Editing a nanobody against tetrahydromethanopterin S-methyltransferase subunit A

The target, subunit A of this enzyme from Nitrososphaerota, or possibly one domain of it: MANITFIKKLENIAGRLCEILIPIKDEYFIGKGKTVAICTLSSMDLLQTIARTEGVMNRILIVGRLLSENKGIDTLIKFTLKHPELRYIVVCGNDVKGHQSGQALLSLYRNGVSRDSKIIGATGPQPFLTHLHADIESFRKQITIYDLIKCGELETVKATLSSFGH

The starting nanobody: QVKLEESGGGLVQAGRSLRLSCAASEHFSNFLFIGWFRQAPGKERESVAVIQLDNGRISYADSVKGRFTISRDNAKKTLYLQMNSLKPEDTAVYYCAALGRRLPPRVSWGQGTQVTVSS

Here is the predicted structure of the unmutated complex.
């Protein structure tokens, strides 16, 4: 029976993903796919809507929120490098006020970091990463980020997932 | 608002070819992706062929690889789908769709064009 929560995936992965994408409890859901992650930023309603959509969850690896411009992004980099089949990150929903974690992630993807590991163009208060620059560059090369910030529309998310093929 | 207009559909015998066109109201640089989707009766809409415009990558559904070719003419703002060796299973309404870069990002859909492949 599918109650609102999901059934099974690797328990070990679930624990790590909780640490990686959502340091706050129970704000992520594991899917059956391998190549796509969805970050809904501050948007809990969109997260829940996606989590209830079996067609989407069958396609993606994970959906969760991204709440900080530093620890959240550092964690996402670590997760991505550990999952070499991950190719796409769809960033949707409303950005995090103050932290601007979505804006920071897009800025990292587009511009990289400065010598002191500051995300170039990020507007949040503490946009400093802790990874080696080589690891940051490997992250930027491994994935394509789709900027759907401010999009809360499930149909647009679904079409975007379909556009990646299989 | 992005407008997409498909043409070129019709009734065709299995084994034959069709070429679909999609005229876009905006330059393709305004999109993250543009592509062809289809919906057969009783089925969910599925992607057929899509161009990712930031990197030029083209993706095809497994069921059409080797038979269908997506292409574009940037100057004419027109997307094409060459459909060769058509099968009855290709019968569907074919849609052009594009994801715009403007905020909020939204997929725009054309009205669709019917393709019917008879034995």
């Amino acid at each position: 029976m599918a109650n609102i929560t999901f059934i099974k995936k690797l328990e070990n992965i679930a624990g790590r993903l909780c640490e990686i994408l959502i340091p706050i409890k129970d704000e992520y859901f594991i899917g059956k796919g391998k190549t796509v992650a969805i970050c809904t930023l501050s948007s809990m309603d969109l997260l829940q809507t996606i989590a209830r959509t079996e067609g989407v969850m069958n396609r993606i690896l994970i959906v969760g929120r991204l709440l900080s411009e530093n620890k959240g992004i550092d964690t996402l980099i670590k997760f991505t490098l550990k999952h070499p089949e991950l190719r796409y990150i769809v960033v949707c929903g409303n950005d995090v006020k103050g932290h601007q974690s979505g804006q920071a992630l897009l800025s990292l993807y587009r511009n990289g970091v400065s010598r002191d590991s500051k995300i170039i163009g990020a507007t949040g208060p503490q946009p400093f990463l802790t990874h080696l620059h080589a690891d940051i560059e490997s992250f930027r090369k491994q994935i394509t980020i789709y900027d759907l910030i401010k999009c809360g529309e499930l149909e647009t998310v679904k079409a975007t997932l379909s556009s990646f093929g299989h | 608002q992005v407008k997409l207009e498909e043409s070129g559909g019709g009734l065709v015998q299995a084994g034959r070819s069709l070429r679909l066109s999609c005229a876009a109201s905006e330059h393709f640089s305004n999109f993250l992706f543009i592509g062809w989707f289809r919906q057969a009766p009783g089925k969910e809409r599925e992607s057929v062929a899509v161009i990712q415009l930031d990197n030029g990558r083209i993706s095809y559904a497994d069921s059409v690889k080797g038979r269908f070719t997506i292409s574009r003419d940037n100057a004419k703002k027109t997307l094409y789908l060459q459909m060769n060796s058509l099968k009855p299973e290709d019968t569907a309404v074919y849609y052009c769709a594009a994801l715009g870069r403007r905020l909020p990002p939204r997929v725009s859909w054309g009205q669709g064009t019917q393709v019917t492949v008879s034995s």

The site lies near the end of the target chain. It combines a strand carrying Thr144 and Tyr146, a loop from Leu148 to Glu153, and a helical surface from Glu155 to Phe164. Residues are numbered sequentially along each chain, not by an antibody scheme. Nothing here is measured: every structure and outcome is a prediction. Each trial edits the working design, the best so far, and is judged against it.

1. The binder's Phe33, in CDR1, rests against target Ala159, Thr160 and Ser163. How does F33L alter the interaction? It is predicted to be greatly diminished, and no reliable pose emerges. These small helix residues probably leave a shallow surface that a broad ring covers better than a branched leucine.

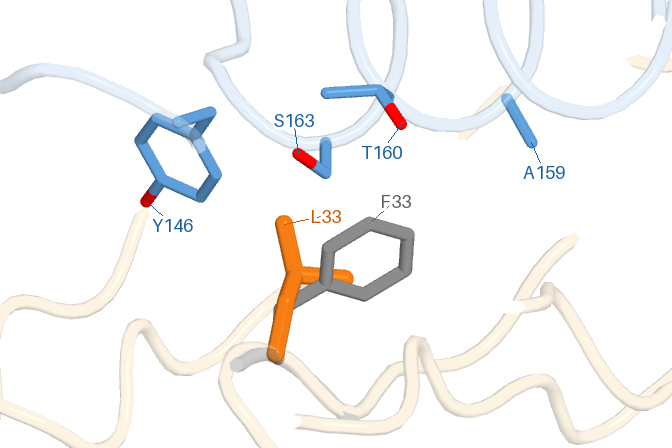
F33L laid onto the earlier design's pose near target Tyr146, Ala159, Thr160 and Ser163, with the old side chain gray, the new one orange and target residues blue. In every panel, a dashed line is a polar contact in that particular model; only those that persist from model to model count as bonds in the text.

2. Ser29, in the binder's CDR1, makes no lasting contact with the target. True or false: S29D changes binding very little? True, by prediction. The aspartate also stays clear of the target, so its charge presumably has little to act on. The working design keeps serine.

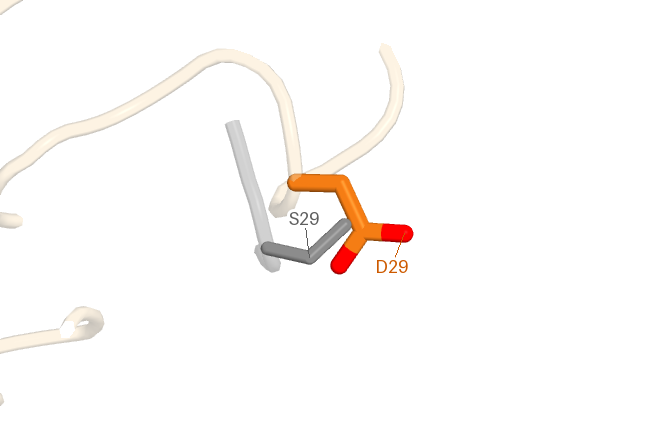
S29D, with no target residue close enough to be drawn.

3. The binder's Arg57, in CDR2, only grazes target Tyr88. Is R57L affinity-enhancing, affinity-reducing or neutral? It is expected to be neutral. Leucine makes no consistent contact, which suggests that the arginine's light touch contributes little. The edit is not kept.

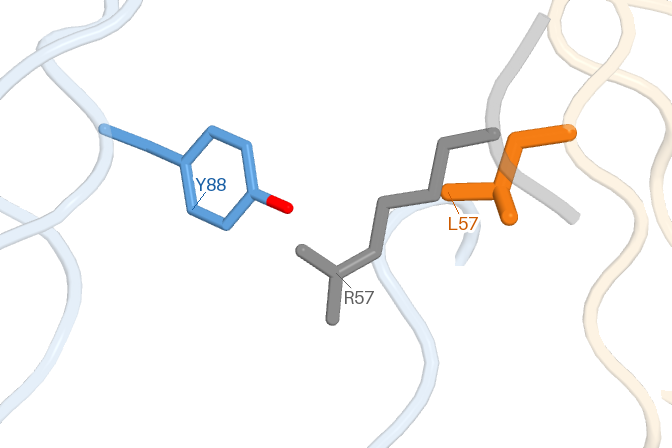
R57L beside target Tyr88.

4. Arg106, in the binder's CDR3, forms a salt bridge with target Glu153. Would the nanobody bind better or worse after R106S? Worse, the prediction says. Serine merely brushes target Glu153 and Thr156. Short and uncharged, it cannot replace the ion pair, and that is the likely cost.

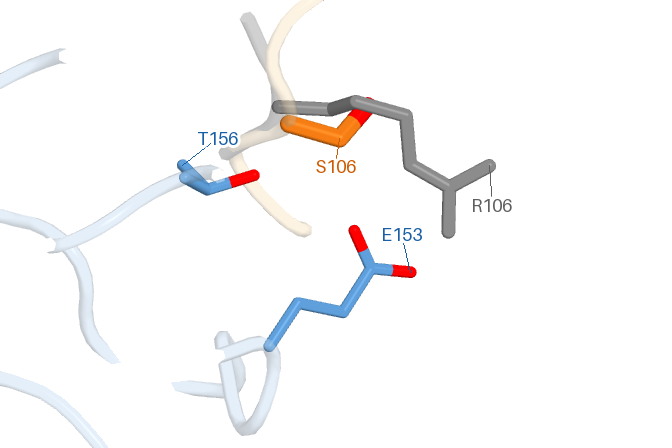
R106S beside target Glu153 and Thr156.

5. The binder's Val50, in CDR2, sits against target Ser163. How does the V50Q variant bind compared with the working design? It is predicted to bind far more weakly, with no dependable pose. A plausible reading is that the longer, polar glutamine cannot be accommodated where a compact valine meets the helix.

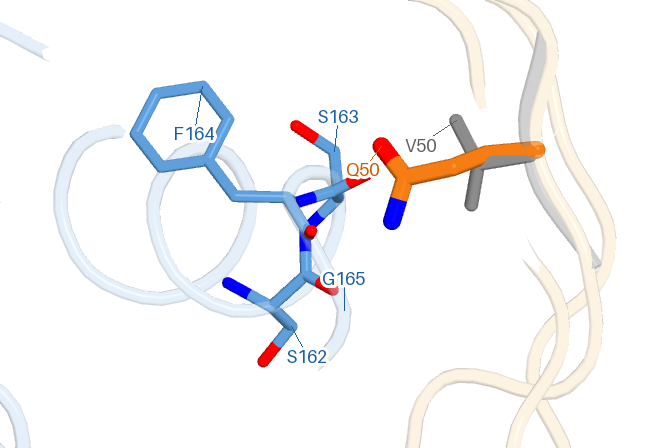
V50Q laid onto the earlier design's pose near target Ser162, Ser163, Phe164 and Gly165.

6. Back at the binder's Phe33, lying over target Ala159, Thr160 and Ser163, how does F33H look for binding? Very poor: predicted binding deteriorates sharply, and the complex cannot be placed with confidence. Histidine is flat and aromatic, but smaller and more polar. Taken with leucine, it suggests that this patch needs both the breadth and the nonpolar face of phenylalanine.

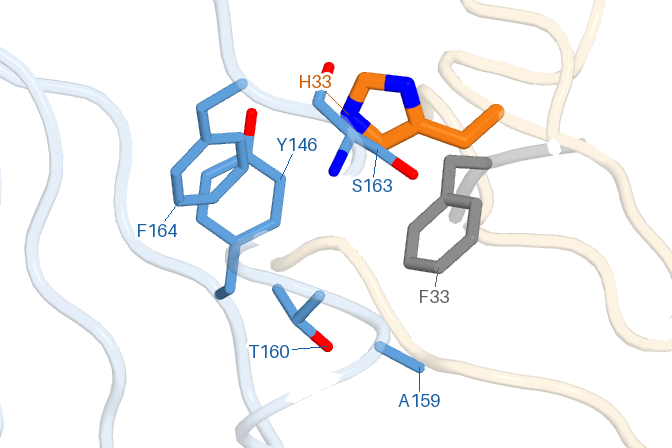
F33H near target Tyr146, Ala159, Thr160, Ser163 and Phe164.

7. Leu99, in the binder's CDR3, lightly touches target Tyr146, Leu148, Thr156 and Thr160. What does L99A do to the interaction? In the prediction it is severely diminished, leaving no reliable pose. Such faint contacts hardly explain so large a loss. The leucine may fill space between the target's strand and helix, or support CDR3 itself.

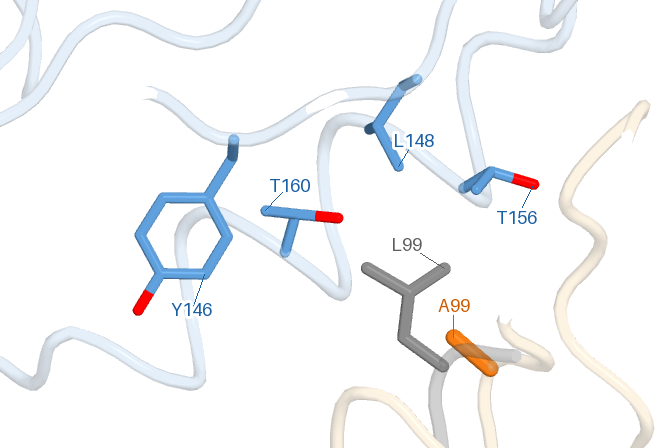
L99A near target Tyr146, Leu148, Thr156 and Thr160.

8. The binder's Gln52, in CDR2, hydrogen-bonds to target Tyr146 and to the side chain and backbone of Ser163. True or false: Q52N makes little difference to binding? False; predicted binding deteriorates badly, and no convincing pose is found. Asparagine has the same amide on a chain one carbon shorter, so it probably cannot span these partners.

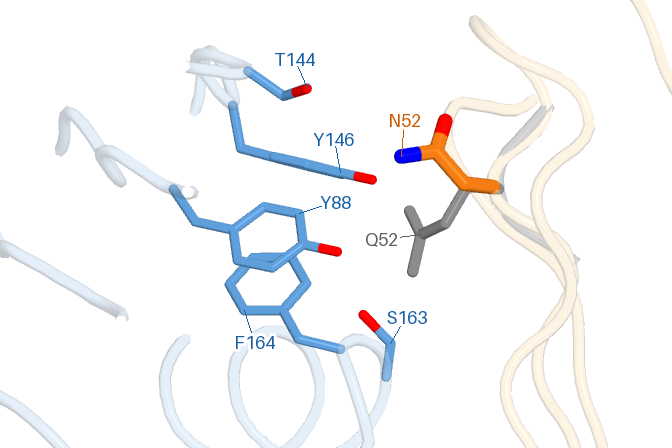
Q52N laid onto the earlier design's pose near target Tyr88, Thr144, Tyr146, Ser163 and Phe164.

9. Asp54, in the binder's CDR2, has no stable contact with the target. Should D54F be classed as raising affinity, lowering it or neither? As raising it, by prediction. The phenylalanine lies against target Thr144 and Tyr146, probably burying strand surface that aspartate leaves unused. Elsewhere, the backbone of binder Ser47 gains a hydrogen bond to target Ser162, and binder Val107 now meets target Glu155. D54F joins the working design.

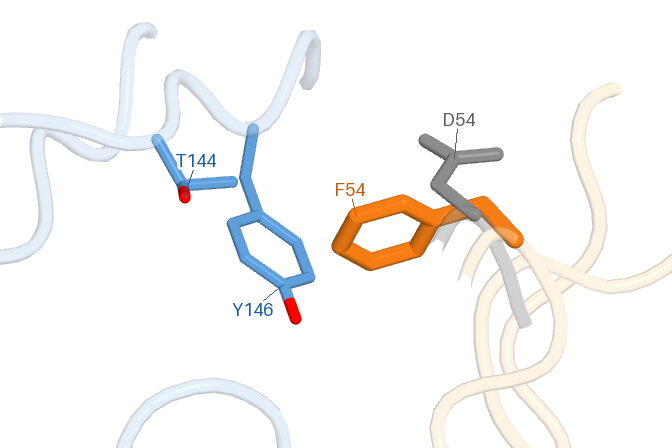
D54F beside target Thr144 and Tyr146.

10. The binder's Val107, in CDR3, nestles against target Glu155, Thr156 and Ala159, and its backbone hydrogen-bonds to Thr156. Is binding better or worse after V107R? It is predicted to be far worse, with no trustworthy pose. Although a glutamate is nearby, arginine is probably too bulky for a position whose backbone lies so close to the helix.

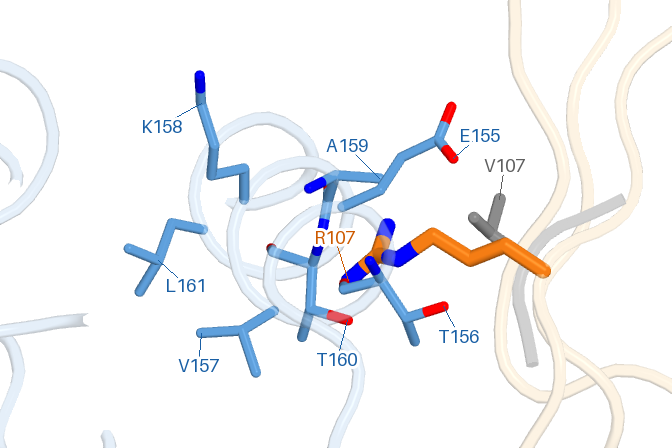
V107R laid onto the earlier design's pose near the target stretch from Glu155 to Leu161.

11. The binder's Val50 still leans on target Ser163. How does V50L compare with the working design? Its modelled binding is much weaker. Leucine touches target Ser162 as well as Ser163, binder Phe37 gains packing on target Ala159, and binder Gln52 on target Ser163 and Phe164. But binder Ser47 loses its hydrogen bonds and packing with target Ser162. Leucine and glutamine are both longer than valine, so extra length here likely wedges the framework away from the helix.

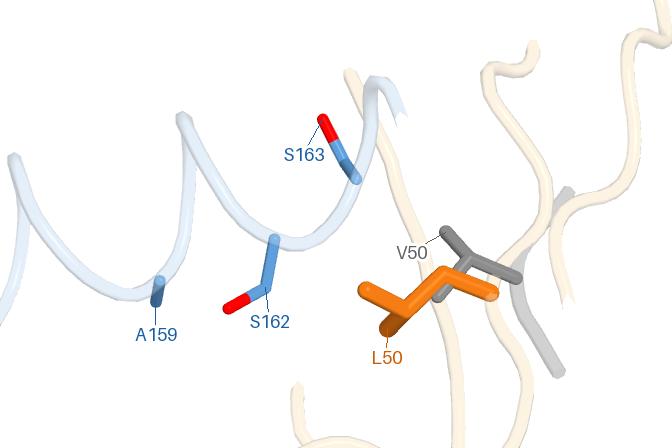
V50L beside target Ala159, Ser162 and Ser163.

12. Pro105, in the binder's CDR3, rests on target Leu148 and Cys151. How does P105K look? Poor; binding is expected to deteriorate. The nanobody adopts a different pose, in which the lysine lies against target Tyr146 and makes a backbone-to-backbone hydrogen bond with target Asp147. Proline's rigid ring may hold CDR3 in a shape that suits the original site, and the new contacts apparently do not compensate.

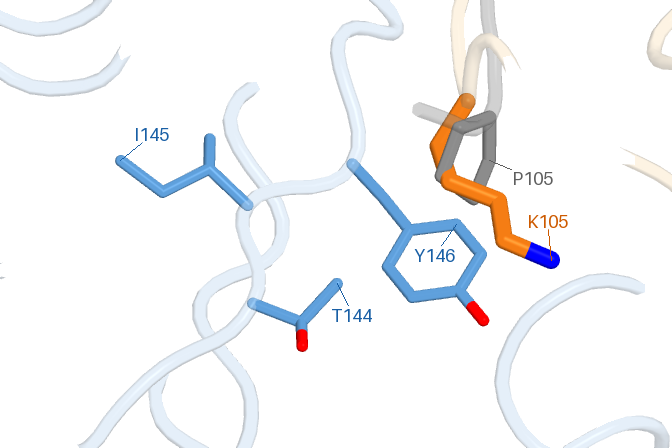
P105K near target Thr144, Ile145 and Tyr146, with the old binder laid onto the new pose.

13. In the current working design, the binder's Leu99 sits against target Leu148. How does L99G alter the interaction? It is predicted to be drastically diminished, and again no pose is reliable. Glycine removes the side chain and loosens the backbone. Since alanine also fares badly, the missing nonpolar bulk is the likelier common cause.

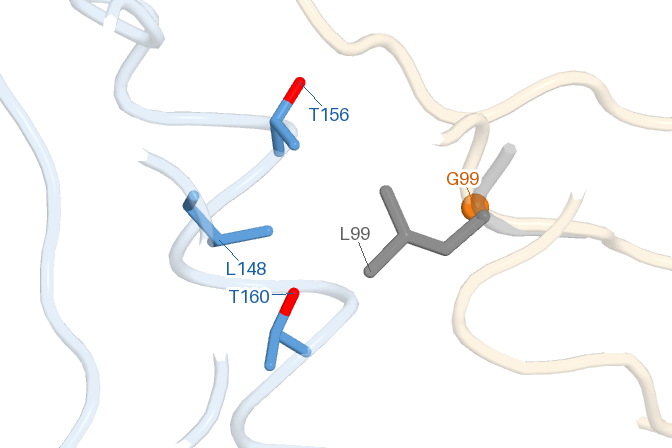
L99G near target Leu148, Thr156 and Thr160.

14. With Phe54 now in the binder, its Gln52 packs against target Tyr146 while still hydrogen-bonding to Tyr146 and Ser163. True or false: Q52N changes binding very little in this setting? False; the predicted loss is again large. The pose shifts, asparagine only skims target Tyr146, Ser163 and Phe164, and binder Ser47 loses its hold on target Ser162. Insufficient reach remains the likely reason.

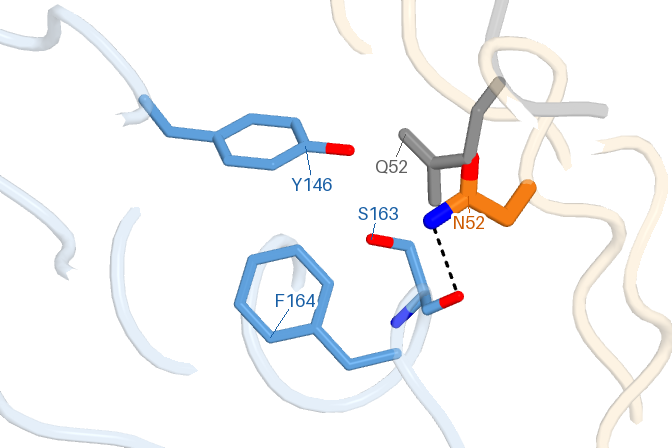
Q52N beside target Tyr146, Ser163 and Phe164.

15. The same binder Gln52 links target Tyr146 to Ser163. Is Q52H affinity-enhancing, affinity-reducing or neutral? Affinity-enhancing, as computed. Histidine keeps the hydrogen bonds to Tyr146 and the Ser163 backbone, gives up the one to the Ser163 side chain, and packs against target Tyr146, Ser163 and Phe164. Its ring seems to combine adequate reach with a flat face suited to aromatic neighbours. Q52H is carried forward.

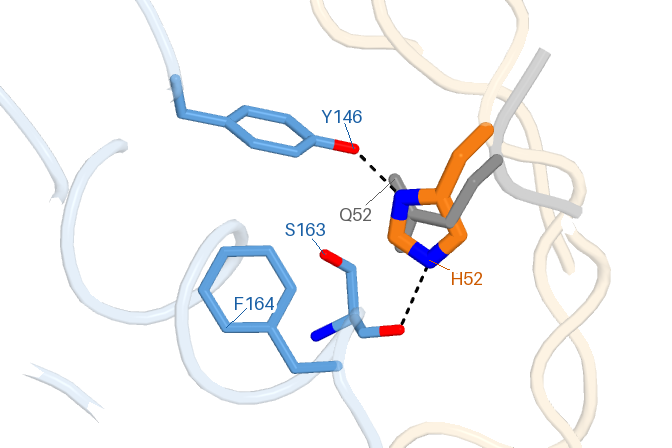
Q52H beside target Tyr146, Ser163 and Phe164.

16. Leu103, in the binder's CDR3, lies against target Lys150. After L103K, would the nanobody hold the target more tightly or less? More tightly, according to the prediction. The new lysine forms a salt bridge with target Asp147 and packs along target Ile149 and Lys150. Its carbon chain probably preserves the nonpolar contact while its charged tip finds an acidic partner. L103K enters the working design.

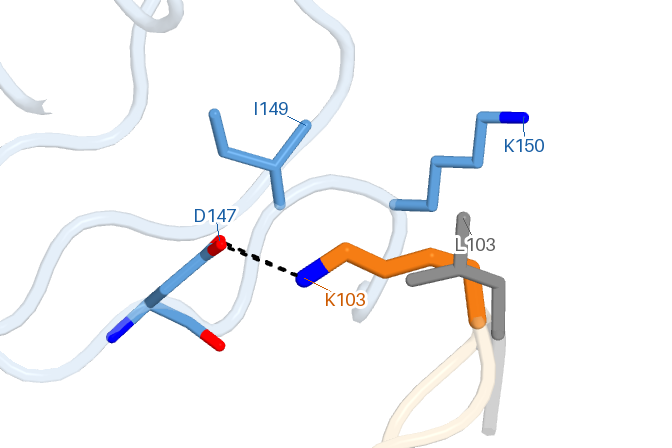
L103K beside target Asp147, Ile149 and Lys150.

17. The binder's His52 packs among target Tyr146, Ser163 and Phe164, hydrogen-bonding to Tyr146 and the Ser163 backbone. How does H52E bind by comparison? Far more weakly, in the model. Glutamate retains only the hydrogen bond to Tyr146. Binder Phe37 gains contact with target Ser162 and binder Arg57 a hydrogen bond to target Tyr88, but binder Ser47 loses its backbone bond to Ser162 and binder Leu99 leaves target Leu148. Glutamate has glutamine's length but, when charged, cannot donate a hydrogen bond to a backbone carbonyl, which may explain the loss.

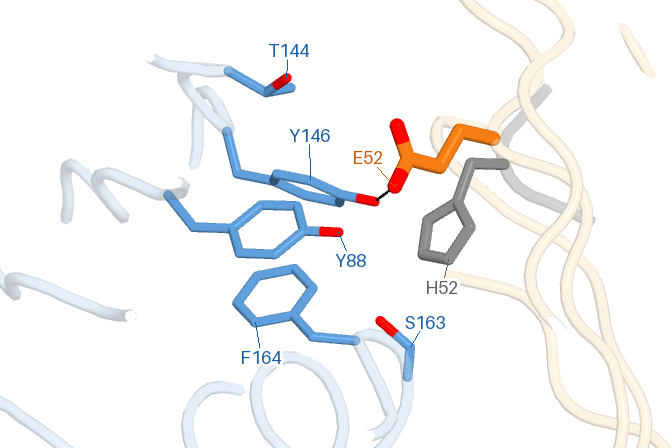
H52E near target Tyr88, Thr144, Tyr146, Ser163 and Phe164.

The best design overall carries D54F, Q52H and L103K. It is predicted to bind far better than the starting nanobody, with a confidently modelled interface.

Its sequence: QVKLEESGGGLVQAGRSLRLSCAASEHFSNFLFIGWFRQAPGKERESVAVIHLFNGRISYADSVKGRFTISRDNAKKTLYLQMNSLKPEDTAVYYCAALGRRKPPRVSWGQGTQVTVSS

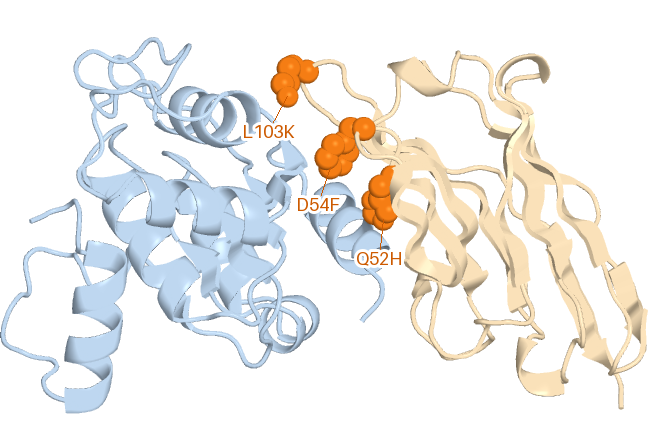
The whole final complex, with the target pale blue, the binder pale orange and the side chains that differ from the start shown as orange spheres.

What, then, does this target want from a binder? Along its helix, the predictions favor a close nonpolar fit: a broad phenylalanine at binder position 33 and compact valines at 50 and 107. They also favor leaving binder Ser47 hydrogen-bonded to target Ser162, a contact weakened or lost in several poorly performing variants.

Around target Tyr146, they favor rings. Binder position 52 does best with histidine, which can reach, pack and donate a hydrogen bond, while phenylalanine at 54 covers the neighbouring strand. At the target's loop, they favor leucine's bulk at binder position 99, proline at 105, and a lysine at 103 to pair with target Asp147. Arginine at 106 is preferred to serine, although its salt bridge to target Glu153 is not among the final design's contacts. Binder positions 29 and 57 appear tolerant of the edits tried.

The predictions argue against longer side chains at binder positions 50 and 107, smaller ones at 33 and 99, and a short amide or an acid at 52. New contacts alone are no assurance of stronger predicted binding when they come at the expense of those that seat the nanobody on the helix.